The target is the Vps52 C-terminal domain-containing protein from Saprolegniaceae, or possibly one domain of it.

Target sequence: MDDEASGATILNGLAALRDGLVLLLEKLSEVHKNSKDKCVFLINNYDLVTSVVTERKITSDETAKFDELLMGQRDKFVEEELVTWYGPLITFVQQTEARGVAPDGAKVDRITKDFNANWKSGIDKMNGNVMKFFSNFRNGMEILKQVLTQLLLYYTRFLELGKKAGRATTEIVTTQEILYEIKKYSRSF

Starting minibinder: MDEILKFLEKFSGFSKNPKDLEELLKQWEELIEKPADDDNPDYYDKPAKVAIKLYLDYVFDIKF

Modelled complex:
């Protein structure tokens, strides 16, 4: 009984110390002026914790919390990075699907034209940012894979909406073309 | 800071050395209270790394 009470006290103390570090890191992150830079700060620091512990082959509830926080911030960064370079496409997909309305064919045409012109440049820009922001190579490559995968998924959803709007044109970038280009950045992974 | 101290007061029964915990909390408080440097957003990269080192050392006996 006393041993179990001591064990529960130690576990509560370890959880409280972990939560104190999380609070500290969140407060330090607020010096960054925008959401993306804040995400980058938090990702790098959560990744440092999990990477160091994983290298020592330690598994604990404490590191599981940092993994959860890391994944949450990665998800947020990925969305914000995609919106930076593909905002019109992403916003159109999200709003059209959420409202359940017939897709606006004129918007499909404009977004398709812009995407055809700029899709490779956007991928290059996102790769450059990920390489610049994330010092741990493994972490950076996982984030890049997540960004490019989500781009492909958003584009697939966009193509489906285009079909519903009667805009299946012959001058469209195919998902196969995007996959081929993505291999330039992720093949060596 | 007071929120962090209140949160960590639950460690009153914690078996680790209380003096080391007190020193950790003081160092973290100093990191939080430093004035922000608007011209250098990277200023807090080092304080964050120091806080993480102290945490990993105290909890897991990891030095890096």
């Amino acid at each position: 009984m006393d041993d179990e009470a001591s064990g529960a006290t130690i576990l509560n103390g370890l959880a409280a110390l972990r939560d104190g570090l999380v609070l500290l890191l969140e407060k330090l992150s607020e010096v960054h002026k925008n959401s993306k830079d804040k995400c980058v700060f938090l990702i790098n620091n959560y990744d440092l914790v999990t990477s160091v512990v994983t290298e020592r082959k330690i598994t604990s509830d404490e590191t599981a919390k940092f993994d959860e926080l890391l994944m949450g911030q990665r998800d947020k960064f990925v969305e914000e990075e995609l919106v930076t370079w593909y905002g019109p496409l992403i916003t159109f997909v999200q709003q059209t699907e959420a409202r359940g309305v017939a897709p606006d064919g004129a918007k499909v045409d404009r977004i398709t034209k812009d995407f055809n012109a700029n899709w490779k440049s956007g991928i290059d820009k996102m790769n450059g940012n990920v390489m610049k922001f994330f010092s741990n190579f493994r972490n950076g490559m996982e984030i890049l894979k997540q960004v490019l995968t989500q781009l492909l998924l958003y584009y697939t959803r966009f193509l489906e909406l285009g079909k519903k709007a009667g805009r299946a044109t012959t001058e469209i970038v195919t998902t196969q073309e995007i996959l081929y280009e993505i291999k330039k950045y992720s093949r060596s992974f | 800071m007071d929120e962090i101290l209140k949160f960590l007061e639950k460690f009153s029964g914690f078996s680790k050395n209380p003096k080391d915990l007190e020193e950790l909390l003081k160092q973290w408080e100093e990191l939080i209270e430093k004035p922000a440097d608007d011209d250098n957003p990277d200023y807090y990269d080092k304080p964050a790394k120091v806080a993480i080192k102290l945490y990993l050392d105290y909890v897991f006996d990891i030095k890096f």

Every structure and outcome here was computed, and none rests on a binding measurement.

## Variant 1: E3I+L8F+G13A

In the binder's first helix, Leu8 rested against target Leu17, while Glu3 and the loop residue Gly13 had no consistent partner. Changing all three was predicted to be neutral, so the starting design remained the baseline. None of the new residues held a contact with the target, which suggests that the one made by Leu8 was dispensable.

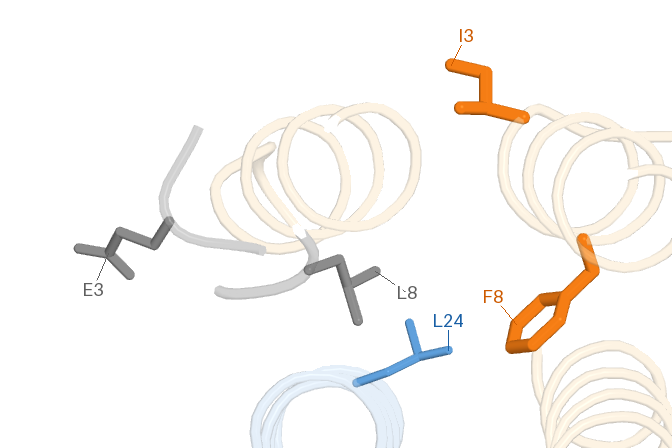
E3I and L8F near target Leu24, with the old binder overlaid on the new pose, old side chains in gray, new ones in orange and target residues in blue. These views use one predicted model apiece and draw its polar contacts as dashes; the text goes by what most predictions agree on, which may be fewer bonds.

## Variant 2: I52K

Binder Ile52, in the third helix, sat among target Leu21, Asn45, Leu48 and Val49. Lysine here was predicted to weaken binding and was not kept. The binder could no longer be placed reliably, probably because a charged amine had little to compensate for its loss of water in this mostly aliphatic pocket.

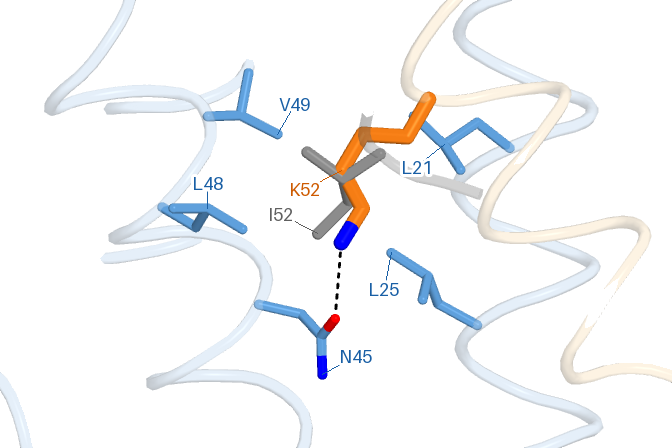
I52K with target Leu21, Leu25, Asn45, Leu48 and Val49.

## Variant 3: F7N

Phe7, in the binder's first helix, had no lasting hold on the target. Its replacement by asparagine was expected to make no real difference, and the baseline stood. Asn7 also stayed clear of the interface, consistent with a position that contributed little to recognition.

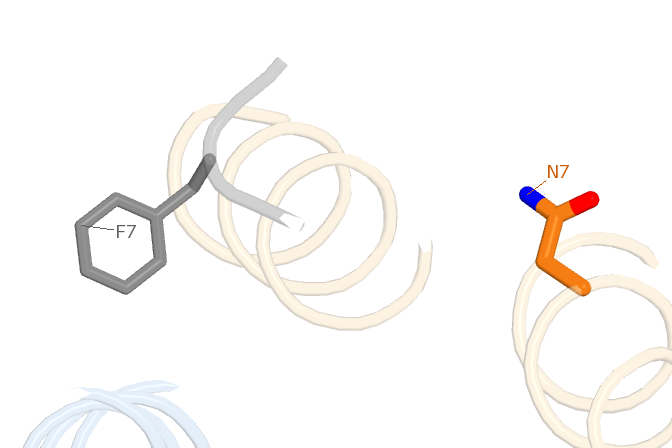
F7N, with the old binder overlaid on the new pose and no target residue close enough to draw.

## Variant 4: P41S+A48W+I52D

Along the binder's third helix, Pro41 grazed target Val31 and His32, Ala48 lay against Phe41, and Ile52 filled the pocket by Leu21 and Val49. This variant was expected to be a much weaker binder and was dropped. No dependable binding mode emerged. A buried carboxylate at 52 and a crowded indole at 48 were both plausible causes, though the effects could not be separated.

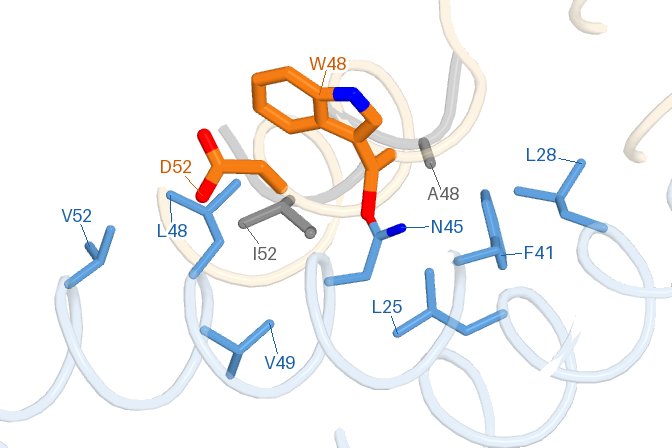
I52D and A48W with target Leu25, Leu28, Phe41, Asn45, Leu48, Val49 and Val52.

## Variant 5: F11M+A48F+F60Y

The binder's loop residue Phe11 covered target Gly13. In its third helix, Ala48 met Phe41, and Phe60 lay over Val53, Ile58 and Glu62. The three mutations were predicted to be strongly deleterious, leaving the baseline unchanged and the variant's placement uncertain. A large ring at 48 was again a suspect, although the added hydroxyl at 60 or the lost ring at 11 may have contributed.

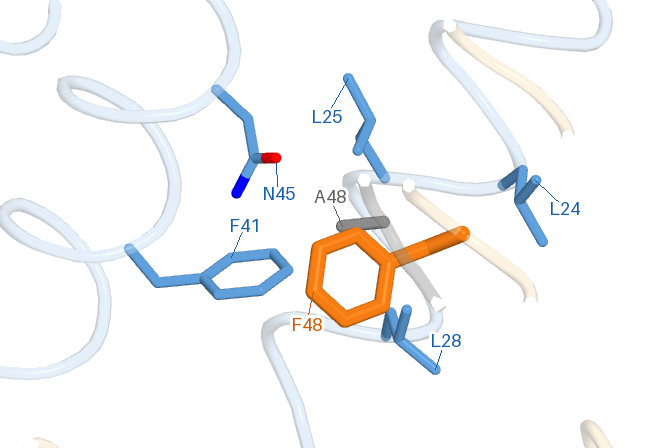
A48F with target Leu24, Leu25, Leu28, Phe41 and Asn45.

## Variant 6: S15P+Y44L+Y55E

Binder Ser15 was a loop residue away from the interface. On the third helix, Tyr44 touched target Val31, and Tyr55 nestled among Leu17, Arg18, Leu21 and Phe66. The combination was expected to hurt badly and was discarded. With no trustworthy model of the complex, my best guess was Y55E: glutamate might pair with Arg18, but could hardly replace an aromatic ring against the hydrophobic residues. The other two mutations could not be excluded.

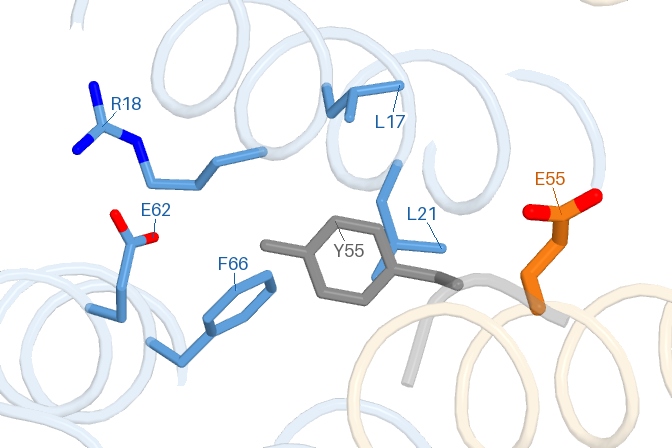
Y55E with target Leu17, Arg18, Leu21, Glu62 and Phe66.

## Variant 7: A48R

Here the only change was to binder Ala48, whose methyl group faced target Phe41. Arginine was predicted to weaken binding, so alanine stayed. The variant found no well-defined position on the target. Arginine can stack on aromatic rings, but together with the tryptophan and phenylalanine variants, this result suggested too little room for a large side chain.

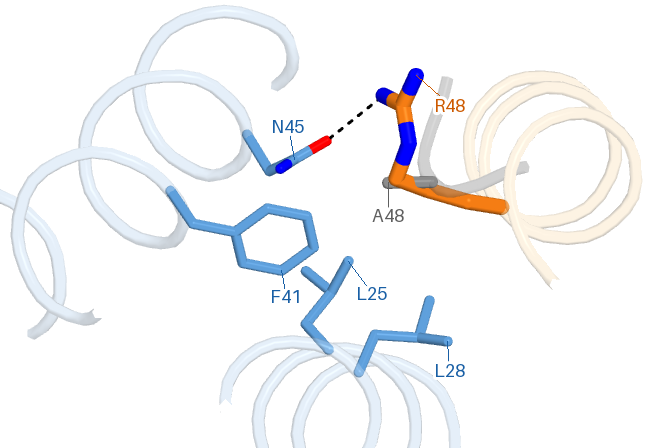
A48R with target Leu25, Leu28, Phe41 and Asn45.

## Variant 8: P41V+I52N+F64M

Binder Pro41 brushed target Val31 and His32, Ile52 occupied the pocket by Leu21, and the terminal Phe64 leaned on Leu48 and Val52. The triple mutant was expected to be a weaker binder and was set aside. Its docking was unresolved. Asparagine carries no charge, so if position 52 was responsible, polarity alone may have been enough to spoil that pocket.

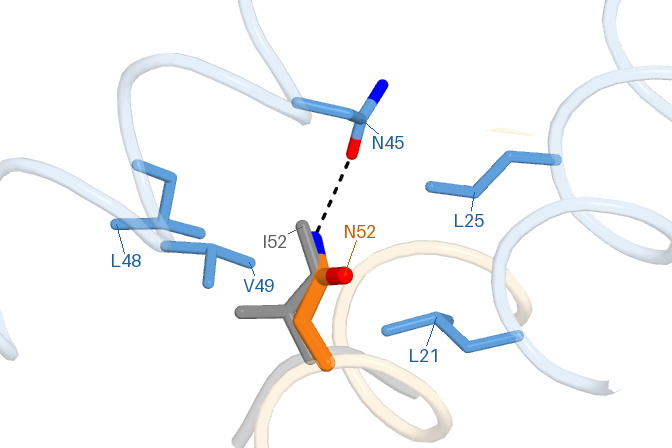
I52N with target Leu21, Leu25, Asn45, Leu48 and Val49.

## Variant 9: F7Y+K49F+I62K

Binder Phe7 lay off the interface, Lys49 in the third helix just reached target Leu48, and Ile62 in the tail contacted Val52, Val53 and Arg56. These mutations were predicted to be deleterious and were not adopted. The model gave no reliable arrangement. Lys62 seemed the likeliest liability, bringing a positive charge toward two valines and an arginine, but K49F could also have mattered.

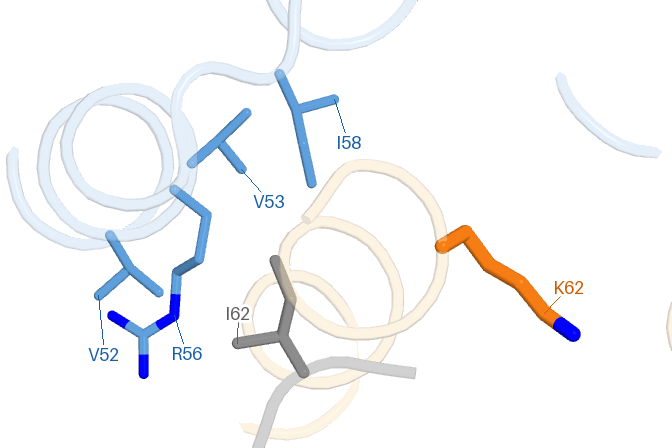
I62K, with the variant overlaid on the earlier design's pose, beside target Val52, Val53, Arg56 and Ile58.

## Variant 10: L56F+F60M+F64K

Near the binder's C-terminus, Leu56 touched target Val52, Phe60 covered Val53, Ile58 and Glu62, and Phe64 met Leu48 and Val52. Changing them together was expected to hurt, and the starting design was retained. The complex became too uncertain to read contacts from. Reshaping two hydrophobic side chains while charging a third probably disrupted their shared fit to this greasy patch.

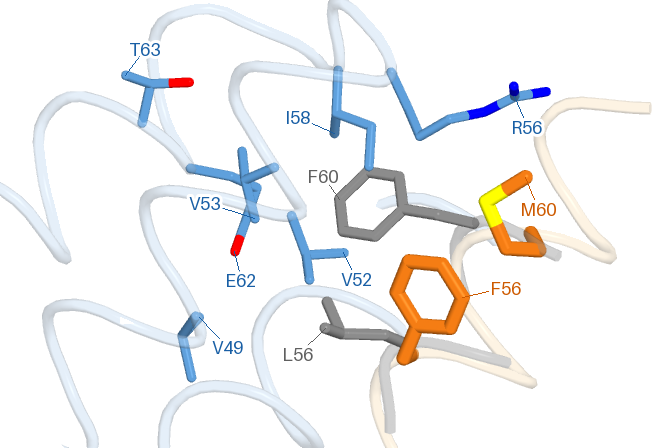
F60M and L56F with target Val49, Val52, Val53, Arg56, Ile58, Glu62 and Thr63.

## Variant 11: L21A

Leu21, in the binder's second helix, made only glancing contact with target Leu17. Trimming it to alanine was predicted to be neutral and was not carried forward. Ala21 no longer reached the target, so the leucine apparently added little in this pose.

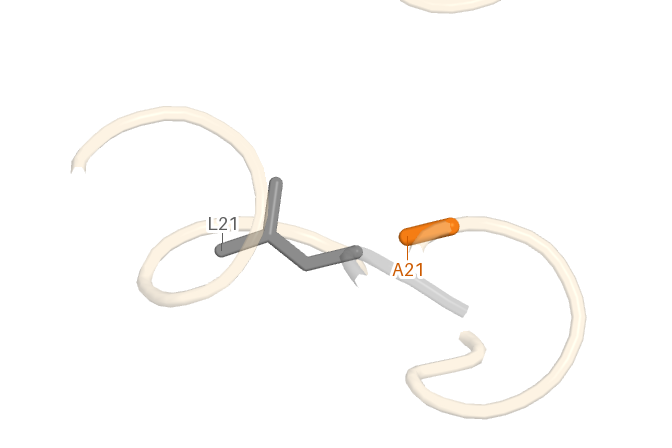
L21A, with the old binder overlaid on the new pose and no target residue near enough to show.

## Variant 12: D45N

Asp45, in the binder's third helix, skimmed target Phe41. The change to asparagine was predicted to strengthen binding, and this variant became the baseline. Binder Asn45 settled against the ring, plausibly because a neutral amide is easier to bury beside an aromatic group than a carboxylate of similar shape. Elsewhere, binder Phe14 gained contact with target Gly13, while Phe60 and Ile62 drew away from target Val53.

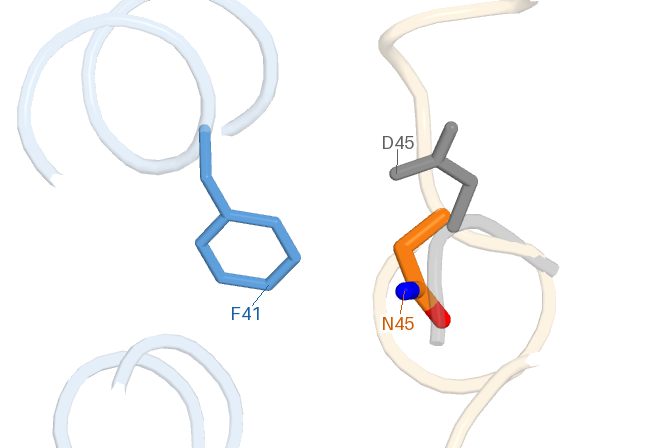
D45N with target Phe41.

## Variant 13: K34Q+P47V+A51S

Binder Lys34, in the loop after the second helix, had no regular partner. In the third helix, Pro47 lay against target Leu28 and Ala51 against Leu24. Together the mutations were expected to help greatly, and all three joined D45N in the baseline.

Gln34 formed a backbone hydrogen bond with target Lys27, Val47 kept the Leu28 contact, and Ser51 only brushed Leu21 and Leu24. The pose also shifted, bringing binder Leu21, Leu24 and Leu25 onto target Gly13, Leu17 and Ala16, respectively. Binder Phe11 and Phe14 left Gly13, and binder Asn45 lost its packing with Phe41. Removing a helical proline or a positive charge near Lys27 may have allowed this reseating, but no single mutation could be credited.

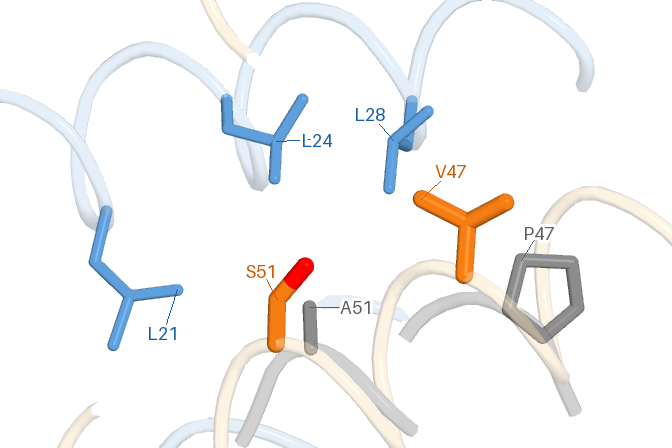
P47V and A51S with target Leu21, Leu24 and Leu28.

## Variant 14: A36I

In that same binder loop, Ala36 touched target Glu30. The isoleucine variant was expected to be a stronger binder and took over as the baseline. Ile36 kept Glu30 and extended to Lys27 and Val31. Its branched side chain probably covered both the valine and the aliphatic stems of the charged residues, a surface that alanine was too short to span.

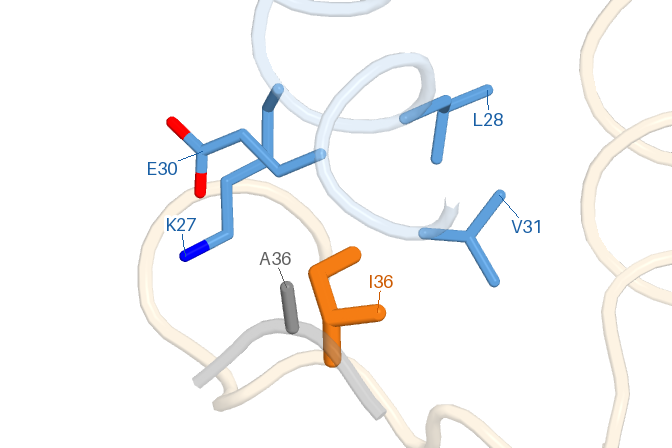
A36I with target Lys27, Leu28, Glu30 and Val31.

## Variant 15: I32E+V47R+L56F

Ile32, in the binder's second helix, contacted target Leu23, Leu24 and Lys27, with a backbone hydrogen bond to the lysine. In the third helix, Val47 met Leu28, and Leu56 met Val49 and Val52. This set was predicted to weaken binding sharply and was rejected. No convincing complex remained. Two new charges facing leucines offered a likely explanation, though Phe56 may also have been too bulky.

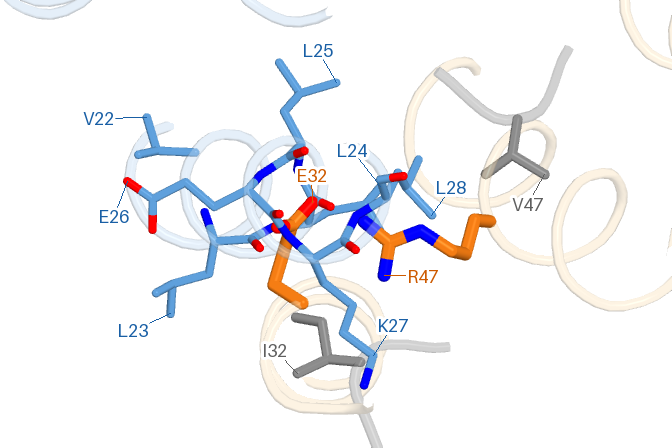
I32E and V47R, with the variant overlaid on the earlier design's pose, beside target Val22 through Leu28.

## Variant 16: P41F

Binder Pro41, early in the third helix, now rested on target Val31. Phenylalanine was predicted to be strongly deleterious, so proline was kept.

The new ring did reach target Leu28, Val31 and Phe41. Binder Ile36 also gained Leu28, and Lys49 met target Leu48 and hydrogen bonded to target Asn45. However, binder Trp28 lost target Leu24, Ile32 lost its packing against Lys27, and Ile36 left Glu30. The ring may have pried the second helix and loop from their seat, though the contacts alone did not explain so large an effect.

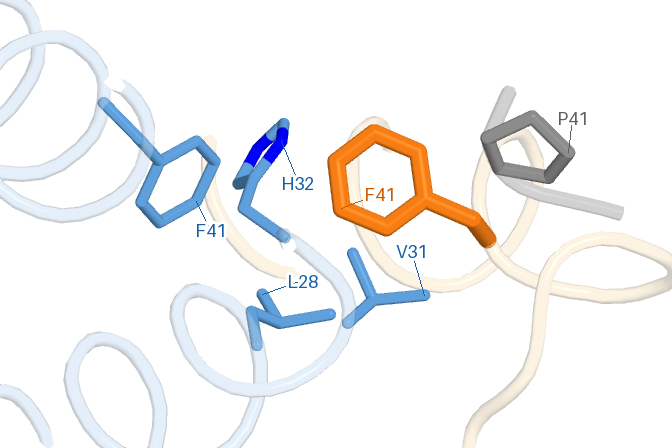
P41F, with the old binder overlaid on the new pose, beside target Leu28, Val31, His32 and Phe41.

## Variant 17: E29Y+I32A+D37P

On the binder's second helix, Glu29 had no stable partner, while Ile32 engaged target Leu23, Leu24 and Lys27. Asp37, in the following loop, lightly touched Val31. The combination was expected to hurt, and the baseline held. Tyr29 reached target Gly20 and Leu23, and Pro37 still grazed Val31. Ala32 kept Leu23 and Lys27 but lost Leu24 and the backbone hydrogen bond. Those losses may have outweighed the tyrosine's contribution, although proline could also have strained the loop.

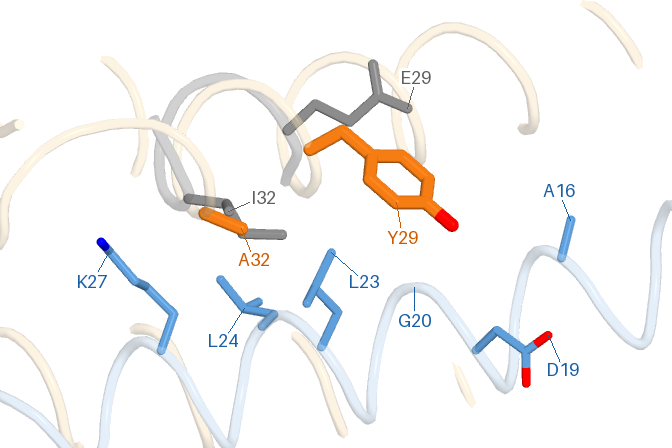
I32A and E29Y with target Ala16, Asp19, Gly20, Leu23, Leu24 and Lys27.

## Variant 18: I62L

In the baseline, binder Ile62 sat among target Val52, Val53, Arg56 and Ile58. Swapping it for its isomer leucine was predicted to weaken binding severely and was not retained. Leu62 kept Arg56 and Ile58 but lost both valines. Farther away, binder Pro18 and Leu21 moved onto target Ile10, and Leu25 onto Gly13. Binder Leu21, Leu31 and Ile32 lost their packing with target Leu17, Leu24 and Lys27, respectively. Isoleucine's branching close to the backbone may have helped hold the whole binder in register.

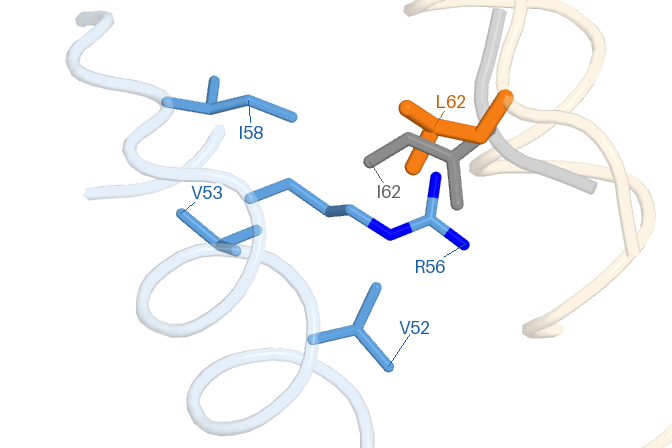
I62L with target Val52, Val53, Arg56 and Ile58.

## The resulting design

The best design overall was variant 14, carrying K34Q+A36I+D45N+P47V+A51S. Its interface was modelled with confidence, and it was expected to be a much stronger binder than the starting design.

Final sequence: MDEILKFLEKFSGFSKNPKDLEELLKQWEELIEQPIDDDNPDYYNKVAKVSIKLYLDYVFDIKF

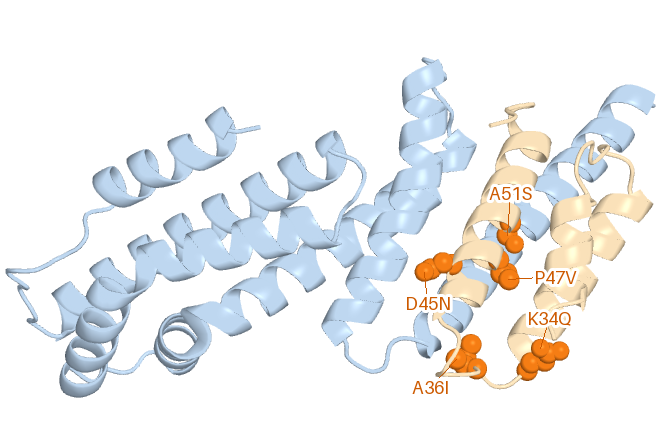
The whole final complex, with the target in pale blue, the binder in pale orange and side chains that differ from the start as orange spheres.

## What the target wants

The predictions favored a long hydrophobic face built from the binder's second and third helices. On the third, they favored an aliphatic residue like Ile52 among target Leu21, Leu48 and Val49, and a small one like Ala48 against Phe41. Neutral asparagine was preferred to aspartate at binder position 45, and proline to phenylalanine at 41. An aromatic Tyr55 by target Leu17, Arg18 and Phe66 also appeared useful, though it was changed only alongside other residues.

On the second helix, Trp28, which was never mutated, and Ile32 covered the target's surface from Leu17 to Lys27. Just beyond, a branched hydrophobe at 36 was favored beside target Val31, and Gln34, Val47 and Ser51 were supported as a group. At the far end, Leu56, Phe60, Ile62 and Phe64 covered the patch around target Val52 and Val53, with a clear preference for isoleucine at 62.

The predictions argued against polar or charged residues at binder position 52, bulk at 48, and new charges facing the target's leucines and valines. Changes in the first helix offered little, and extra local contacts were not favored when they came at the cost of established ones elsewhere.